# Substitutions in a minibinder against a GNAT family N-acetyltransferase

The starting design was a 64-residue minibinder modelled against a GNAT family N-acetyltransferase from Burkholderiaceae, which it met with its strands and loops.

Target sequence: MRALTREADEAAVLRLFLAAPAYTLAVEGRMPCQDDVDDFFDGMPPGKRAADKFMLGFELGAETIGCADLIRAHPEPDCAFLGLLLFDQARQGRGHGRAALGLIETLARGWGATRLRLRLAAVSSHPRAVAFWRREGFALCSRVSQPRFTGELLVMERAIG

Starting design: MLRLDGAEVTRILAPGRYLIRLKDGSEALLIYKPSSGSFVAFDEEYVPSRYSASDVAEILRRAP

Structure prediction before any mutation:
């Protein structure tokens, strides 16, 4: 696991989004694009600063096979928010997601976080995503209505400390 | 104070955060996205809301 920067890693992150189109197609009805890459590097929840944003890459040999967007102390000081965990579709189902969560958990625990939080679009055509997060120990905290869609966001958490 | 229509906005802004008055009269702190010429804010659940340059009535100031 390594820190990513836009200056060095923009092309690798774009490649990962383009190599993992299924979520964007299923949830948003479009192909991934540069806006997704810009959100990965520049996105920020209310009241957070650049020092709280961790853009992470997961390596297999010399290749970056996945990335994560992790926010320290959001929405509360004892929480770490996982905004994105993205892997090349050809490499999914091989335990890389679980391994990455282990590394993310260790980093967040070093901050004093006691829980991981995420949101997941509830799309009936992709029930495996919910199953993965439940298997990794995440529990449903709430459902949030999406303003532009008929679907729901699932807010899920797991204790880590 | 900088007052521009949507086409003028996309031609002269550096990347960054701007306090913006939208055409519905509301104000928001938005991130300018030069690649698409749009603005974005994220909510407490890290969900993006996007605005086009045509949604902007006025750029009030650049934020740090």
């Amino acid at each position: 696991m390594r820190a990513l920067t836009r200056e060095a890693d923009e092309a690798a992150v774009l490649r990962l989004f383009l190599a993992a189109p299924a979520y964007t197609l299923a949830v948003e009805g479009r192909m991934p694009c540069q806006d997704d890459v810009d959100d990965f590097f520049d996105g920020m929840p209310p009241g957070k600063r650049a020092a709280d944003k961790f853009m992470l890459g997961f390596e297999l040999g010399a290749e970056t096979i996945g990335c994560a967007d992790l926010i320290r102390a959001h929405p509360e000081p004892d929480c770490a928010f996982l905004g994105l965990l993205l892997f090349d579709q050809a490499r999914q189902g091989r335990g890389h997601g679980r391994a990455a969560l282990g590394l993310i958990e260790t980093l967040a625990r070093g901050w004093g976080a006691t829980r991981l939080r995420l949101r997941l679009a509830a799309v009936s055509s992709h029930p495996r995503a919910v199953a993965f997060w439940r298997r990794e120990g995440f529990a449903l905290c709430s459902r949030v209505s999406q303003p532009r869609f008929t679907g729901e966001l699932l807010v899920m958490e797991r204790a880590i400390g | 104070m900088l007052r521009l229509d949507g086409a003028e906005v996309t031609r002269i802004l550096a990347p960054g955060r701007y306090l913006i008055r939208l055409k519905d009269g509301s104000e928001a702190l938005l991130i300018y996205k030069p690649s698409s010429g749009s603005f974005v804010a994220f909510d407490e659940e890290y969900v993006p809301s996007r605005y086009s340059a045509s949604d902007v009535a006025e750029i009030l100031r650049r934020a740090p």

Binder Lys33, Ser35, Ser36 and Arg50 faced an acidic target helix bearing Asp35, Asp38, Asp39 and Asp42. Binder Phe42 lay against target Asp39, Gly43 and Met44, while binder Tyr46 occupied a pocket between the target's Gly43–Pro45 loop and strands. All structures and binding effects here were computed and would need confirming by experiment.

Each candidate was built from, and compared with, the best design so far.

## The acidic helix and adjoining strands

The first candidate carried K33R and was predicted to bind far more tightly than the starting design. Arginine kept the salt bridges to target Asp39 and Asp42 and added packing against Asp39, although hydrogen bonds to the helix and a salt bridge from binder Glu45 to target Arg117 were lost. Its broad guanidinium group may suit clustered carboxylates better than lysine's amine. K33R was carried forward.

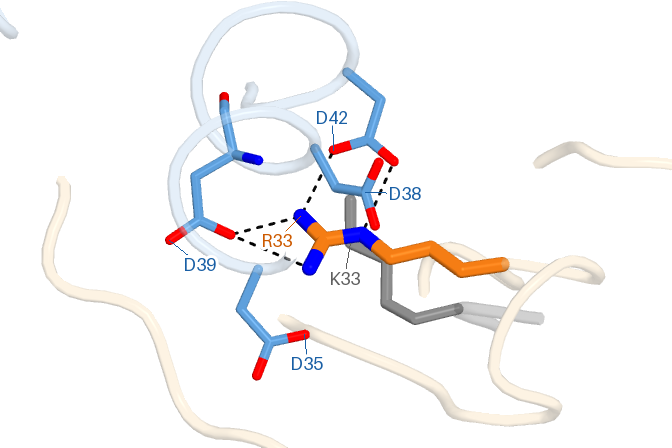
K33R beside target Asp35, Asp38, Asp39 and Asp42, with the old side chain gray, the new one orange and target residues blue. Here and below, any dashes link polar atoms that lie close in one sampled model; the discussion ignores those that don't recur across predictions.

Adding V47M made no appreciable difference to predicted binding. On the binder's fifth strand, valine had touched target Phe149, and methionine also reached Arg119 and Leu153. The wider contact brought no evident benefit, and valine stayed.

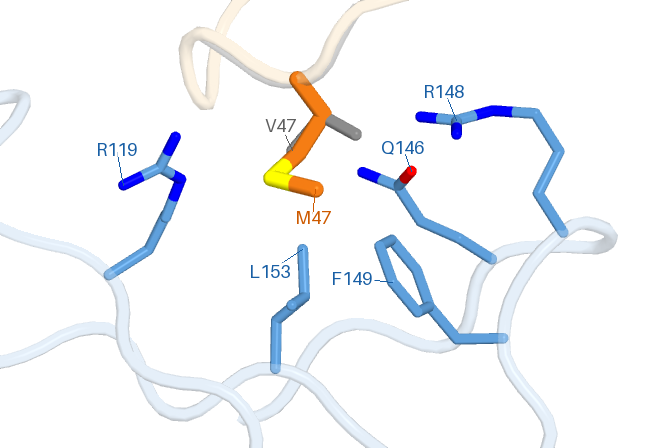
V47M with target Arg119, Phe149 and Leu153.

The predicted affinity of the Y46D and R50W candidate fell sharply, and it was set aside. Binder Tyr46 had filled the pocket and hydrogen-bonded to target Gly43, Lys53 and Asp69, while Arg50, on the same binder strand, had paired with target Asp39. The candidate could not be placed reliably. An emptied pocket, repulsion from target Asp69 or the missing salt bridge could each have contributed.

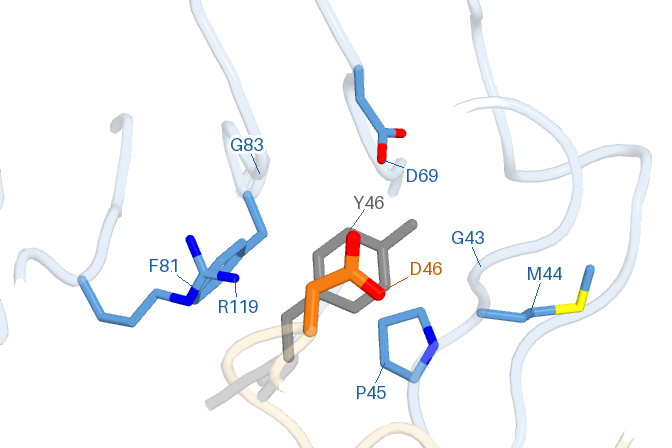
Y46D laid onto the earlier design's pose, with target Met44, Asp69, Phe81 and Arg119.

## The pocket and its rim

For F42M with E45R, the prediction was a regression from the best design so far. Methionine, on the binder's fourth strand, touched the same residues as phenylalanine. In the following loop, Arg45 kept the backbone hydrogen bond to target Arg119 but rested against target Val144 instead of Leu153. Losing a ring or adding positive charge near target arginines may have hurt, and neither substitution was kept.

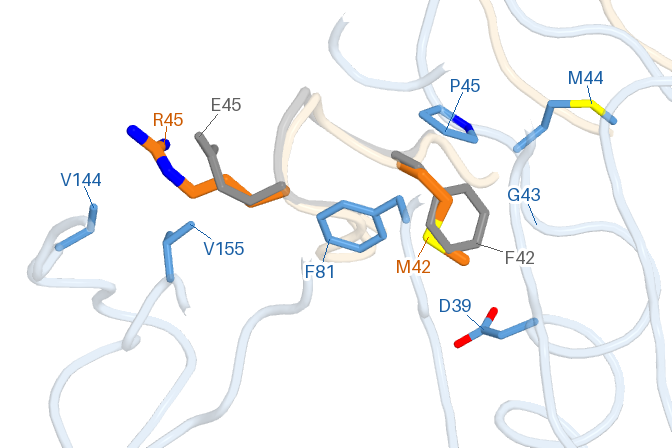
F42M and E45R with target Asp39, Gly43, Met44 and Val144.

E44T and I59L were examined together and predicted to enhance binding. Threonine preserved the binder loop's backbone hydrogen bond to target His74 but gave up contact with Pro46, while binder position 59, in the helix, had no lasting contact before or after. Binder Leu19 and Glu27 now met target Pro46, and binder Leu29 met target Met44, although some packing on the acidic helix was lost. The binder may have settled better against the target loop. Neither substitution could be credited alone, and both were carried forward.

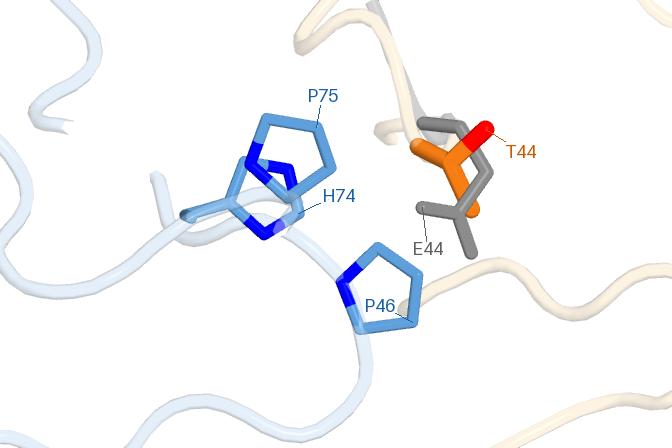
E44T with target Pro46, His74 and Pro75.

The next candidate combined L29F and D43F and was modelled as a much looser binder. At these binder strand positions, residue 29 still touched target Met44 and residue 43 still only grazed target Pro45 and Pro46. The contacts did not explain the loss, and both substitutions were dropped.

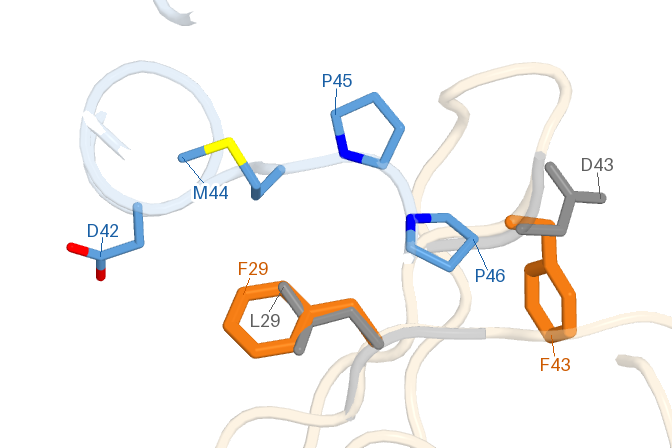
L29F and D43F with target Asp42, Met44, Pro45 and Pro46.

Introducing F42Y led to a predicted loss of binding. Tyrosine hydrogen-bonded to target Asp39, against which phenylalanine had packed, but binder Arg33 lost its salt bridge to target Asp42. The hydroxyl may have disturbed the neighbouring charge network, and Phe42 was retained.

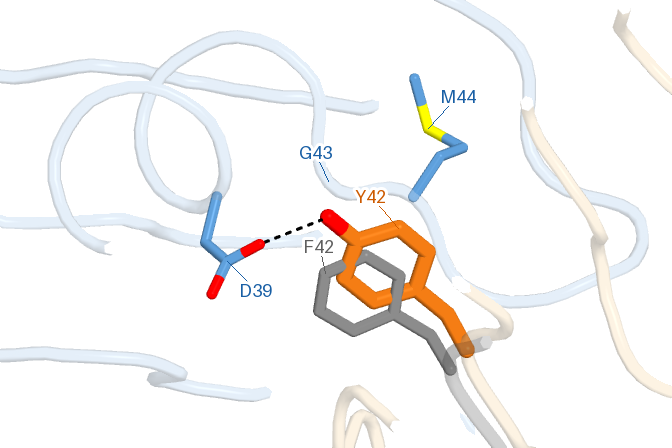
F42Y with target Asp39, Gly43 and Met44.

The Y46A candidate's computed affinity decreased. Alanine kept the backbone hydrogen bond to target Arg119 and contact with Met44, but lost tyrosine's side-chain hydrogen bonds and its packing against the rest of the pocket, including target Ile71 and Phe81. A methyl group was probably too small for this space, and tyrosine stayed.

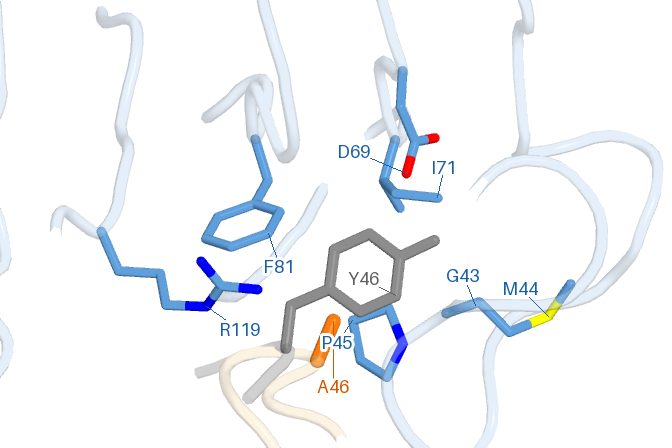
Y46A with target Met44, Asp69, Ile71, Phe81 and Arg119.

## Along the acidic helix

For S35Y, the prediction was an improvement on the best design so far. Serine in this binder loop had only brushed target Asp38, whereas tyrosine lay against target Cys33 and Gln34. Binder Arg33 gained packing against target Asp35 and Asp39, and binder Ser36 gained a backbone hydrogen bond to that same Asp35, which binder Arg50 no longer packed against. The ring seemed to extend the interface along the helix, and S35Y was carried forward.

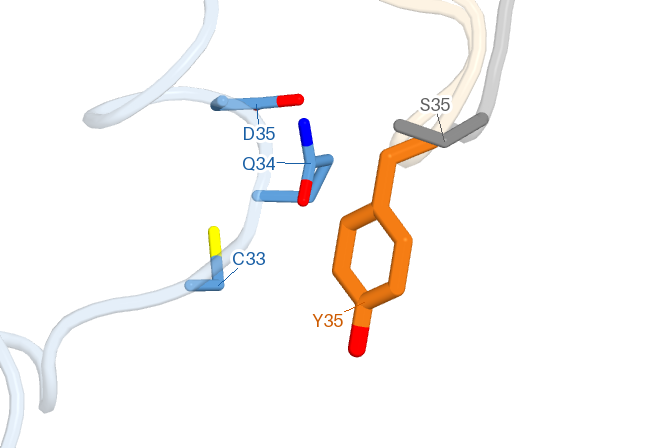
S35Y with target Cys33, Gln34 and Asp35, the old binder laid onto the new pose.

R50K was examined next and predicted to reduce binding. Arginine had formed salt bridges with target Glu28 and Asp39 and packed against Glu28 and Arg148. Lysine lost these while remaining near the like charge of target Arg30, so positive charge alone appeared insufficient. Arginine was kept.

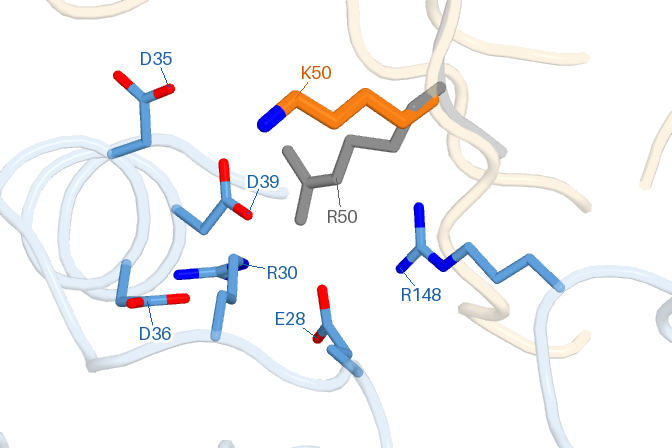
R50K with target Glu28, Arg30, Asp39 and Arg148.

A candidate bearing L19R and R33D was predicted to bind far more loosely and was discarded. The binder adopted a different pose, in which position 19, on its second strand, no longer rested on target Pro46. Binder Asp33 lacked arginine's salt bridges and merely skimmed target Thr106. Repulsion from the acidic helix was a plausible cause, although the substitutions were not separated.

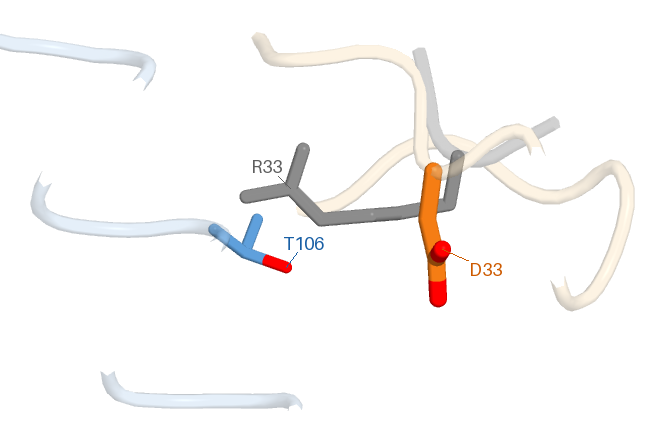
R33D with target Thr106, the old binder laid onto the new pose.

## The centre and margins of the interface

Adding Y46W left predicted binding about the same. Tryptophan packed against the same pocket residues and kept the backbone hydrogen bond to target Arg119, without tyrosine's hydrogen bonds to Gly43, Lys53 and Asp69. Taken with the alanine result, this suggested that filling the pocket mattered more than the hydroxyl, though the larger ring may have offset its loss. Tyrosine remained.

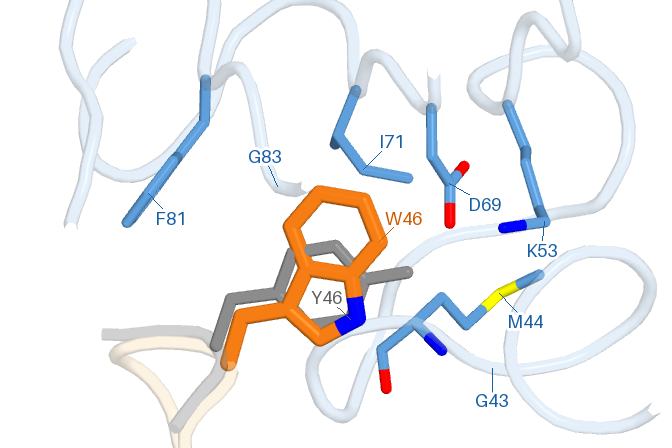
Y46W with target Met44, Lys53, Asp69, Ile71 and Phe81.

The M1Q candidate's predicted affinity decreased. The binder's N-terminal methionine had rested against target Gln146 and Pro147, whereas glutamine found no stable partner. Contacts with target Asp42, Met44 and Pro46 were also lost, though binder Asp55 gained a salt bridge to target Arg148. A nonpolar side chain may help seat this edge, and methionine was kept.

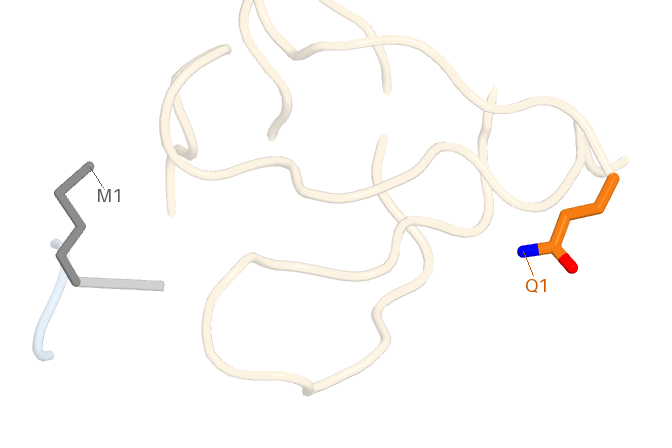
M1Q, with the old binder laid onto the new pose and no target residue near enough to draw.

For S36E, the computed result was a step back from the best design so far. Serine in this binder loop had hydrogen-bonded to target Asp35 through both backbone and side chain. Glutamate lost those bonds and placed a negative charge beside the aspartate, probably repelling it. Serine stayed.

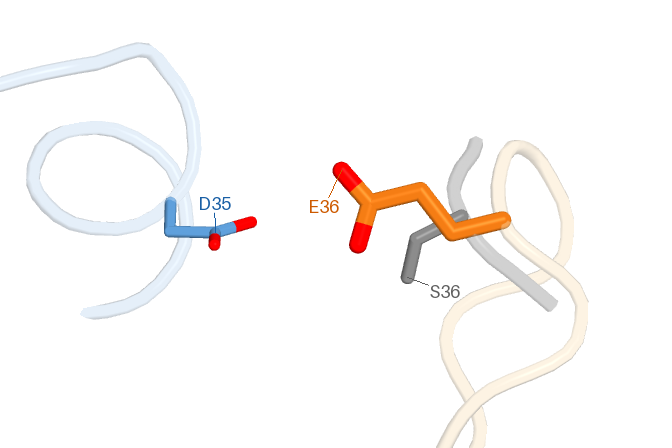
S36E with target Asp35, the old binder laid onto the new pose.

R33Y was then examined and predicted to reduce binding greatly. Arginine had lain along the acidic helix, paired with target Asp39 and Asp42, but with tyrosine no dependable pose emerged. A neutral ring apparently could not replace those interactions, and arginine was retained.

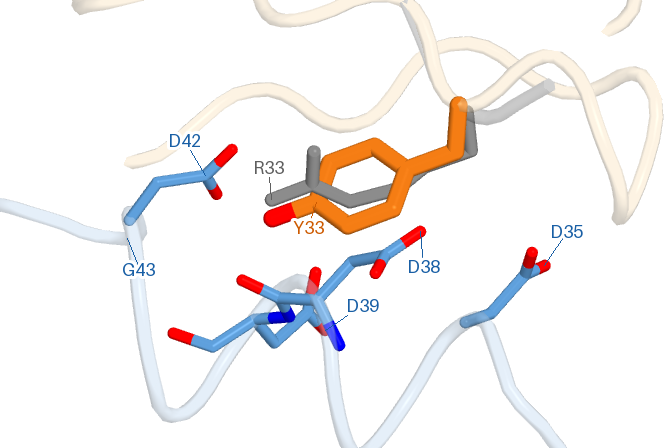
R33Y laid onto the earlier design's pose, with target Asp35, Asp38, Asp39 and Asp42.

The candidate carrying L19M was modelled as binding about as tightly as the best design so far. Both side chains touched target Pro46, suggesting that either nonpolar residue could serve. Leucine was left in place.

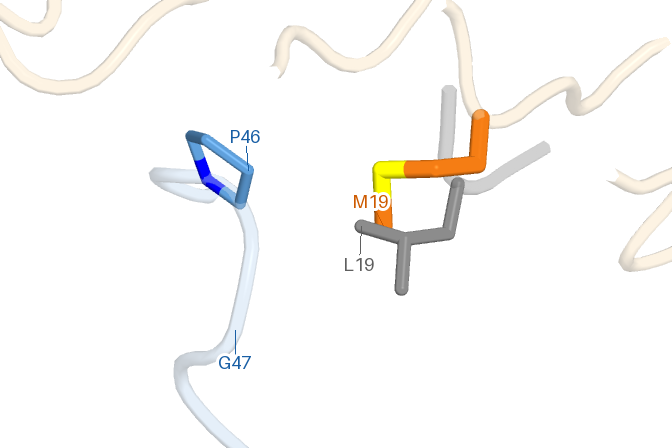
L19M with target Pro46 and Gly47.

Introducing L29M produced essentially no change in expected binding. Methionine kept leucine's contact with target Met44 and also reached Pro46. Elsewhere, binder Glu45 gained packing against target Val155 and binder Arg50 lost it against target Arg148. These shifts may have balanced, and leucine stayed.

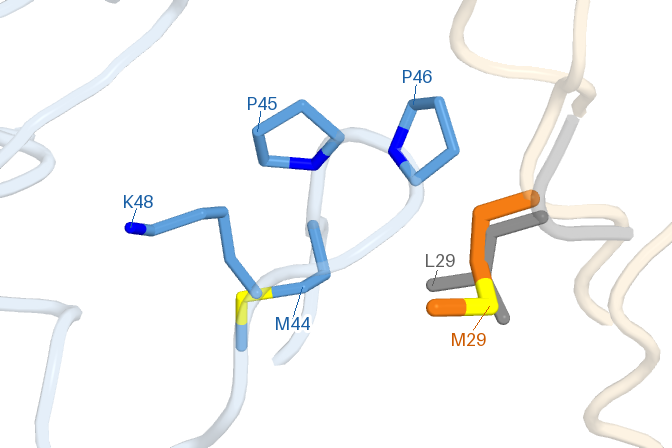
L29M with target Met44, Pro45, Pro46 and Lys48.

The P34G candidate's computed affinity decreased. Proline had scarcely touched target Asp38, and glycine made no persistent contact. However, neighbouring binder Arg33 lost packing against target Asp35 and Asp39, and binder Arg17 lost its hydrogen bond to the backbone of target Asp42. Proline's rigidity probably helped hold the loop in position, and it was kept.

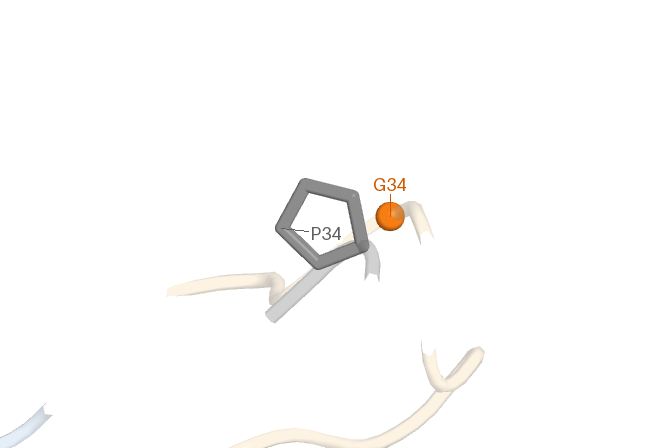
P34G, with the old binder laid onto the new pose and no target residue near enough to draw.

## The interface as a whole

The best design overall was the S35Y candidate, which also carried K33R, E44T and I59L. It had a confidently modelled interface and was predicted to bind far better than the starting design.

Final design: MLRLDGAEVTRILAPGRYLIRLKDGSEALLIYRPYSGSFVAFDTEYVPSRYSASDVAELLRRAP

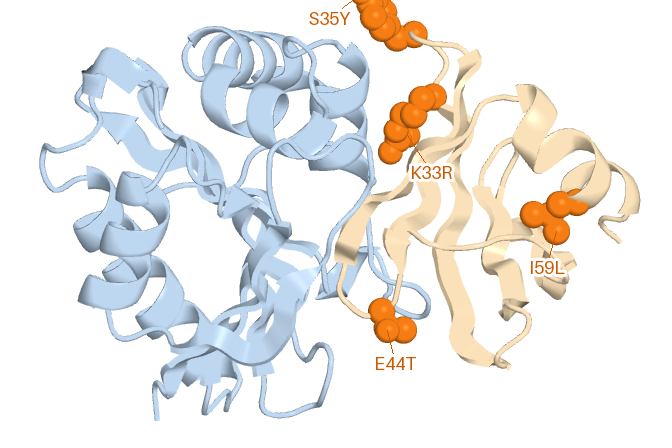
The final complex, with the target pale blue, the binder pale orange and side chains that differ from the start as orange spheres.

The predictions favored a binder that met the target's acidic surface with arginine at positions 33 and 50, where lysine was inferior. In the nearby binder loop they favored rigid Pro34, Tyr35 for packing, and small, hydrogen-bonding Ser36. The pocket was best served by a large aromatic residue, tyrosine or tryptophan, at binder position 46, with phenylalanine preferred to tyrosine at 42. At the binder's margins, methionine suited position 1, and either leucine or methionine suited 19 and 29. Thr44 and Leu59 were supported only as a pair.

The predictions argued against acidic side chains facing the aspartate-rich helix, a neutral ring at binder position 33, a small residue in the pocket, glycine at 34, and phenylalanines at 29 and 43 together. Extra contacts alone did not reliably improve predicted binding.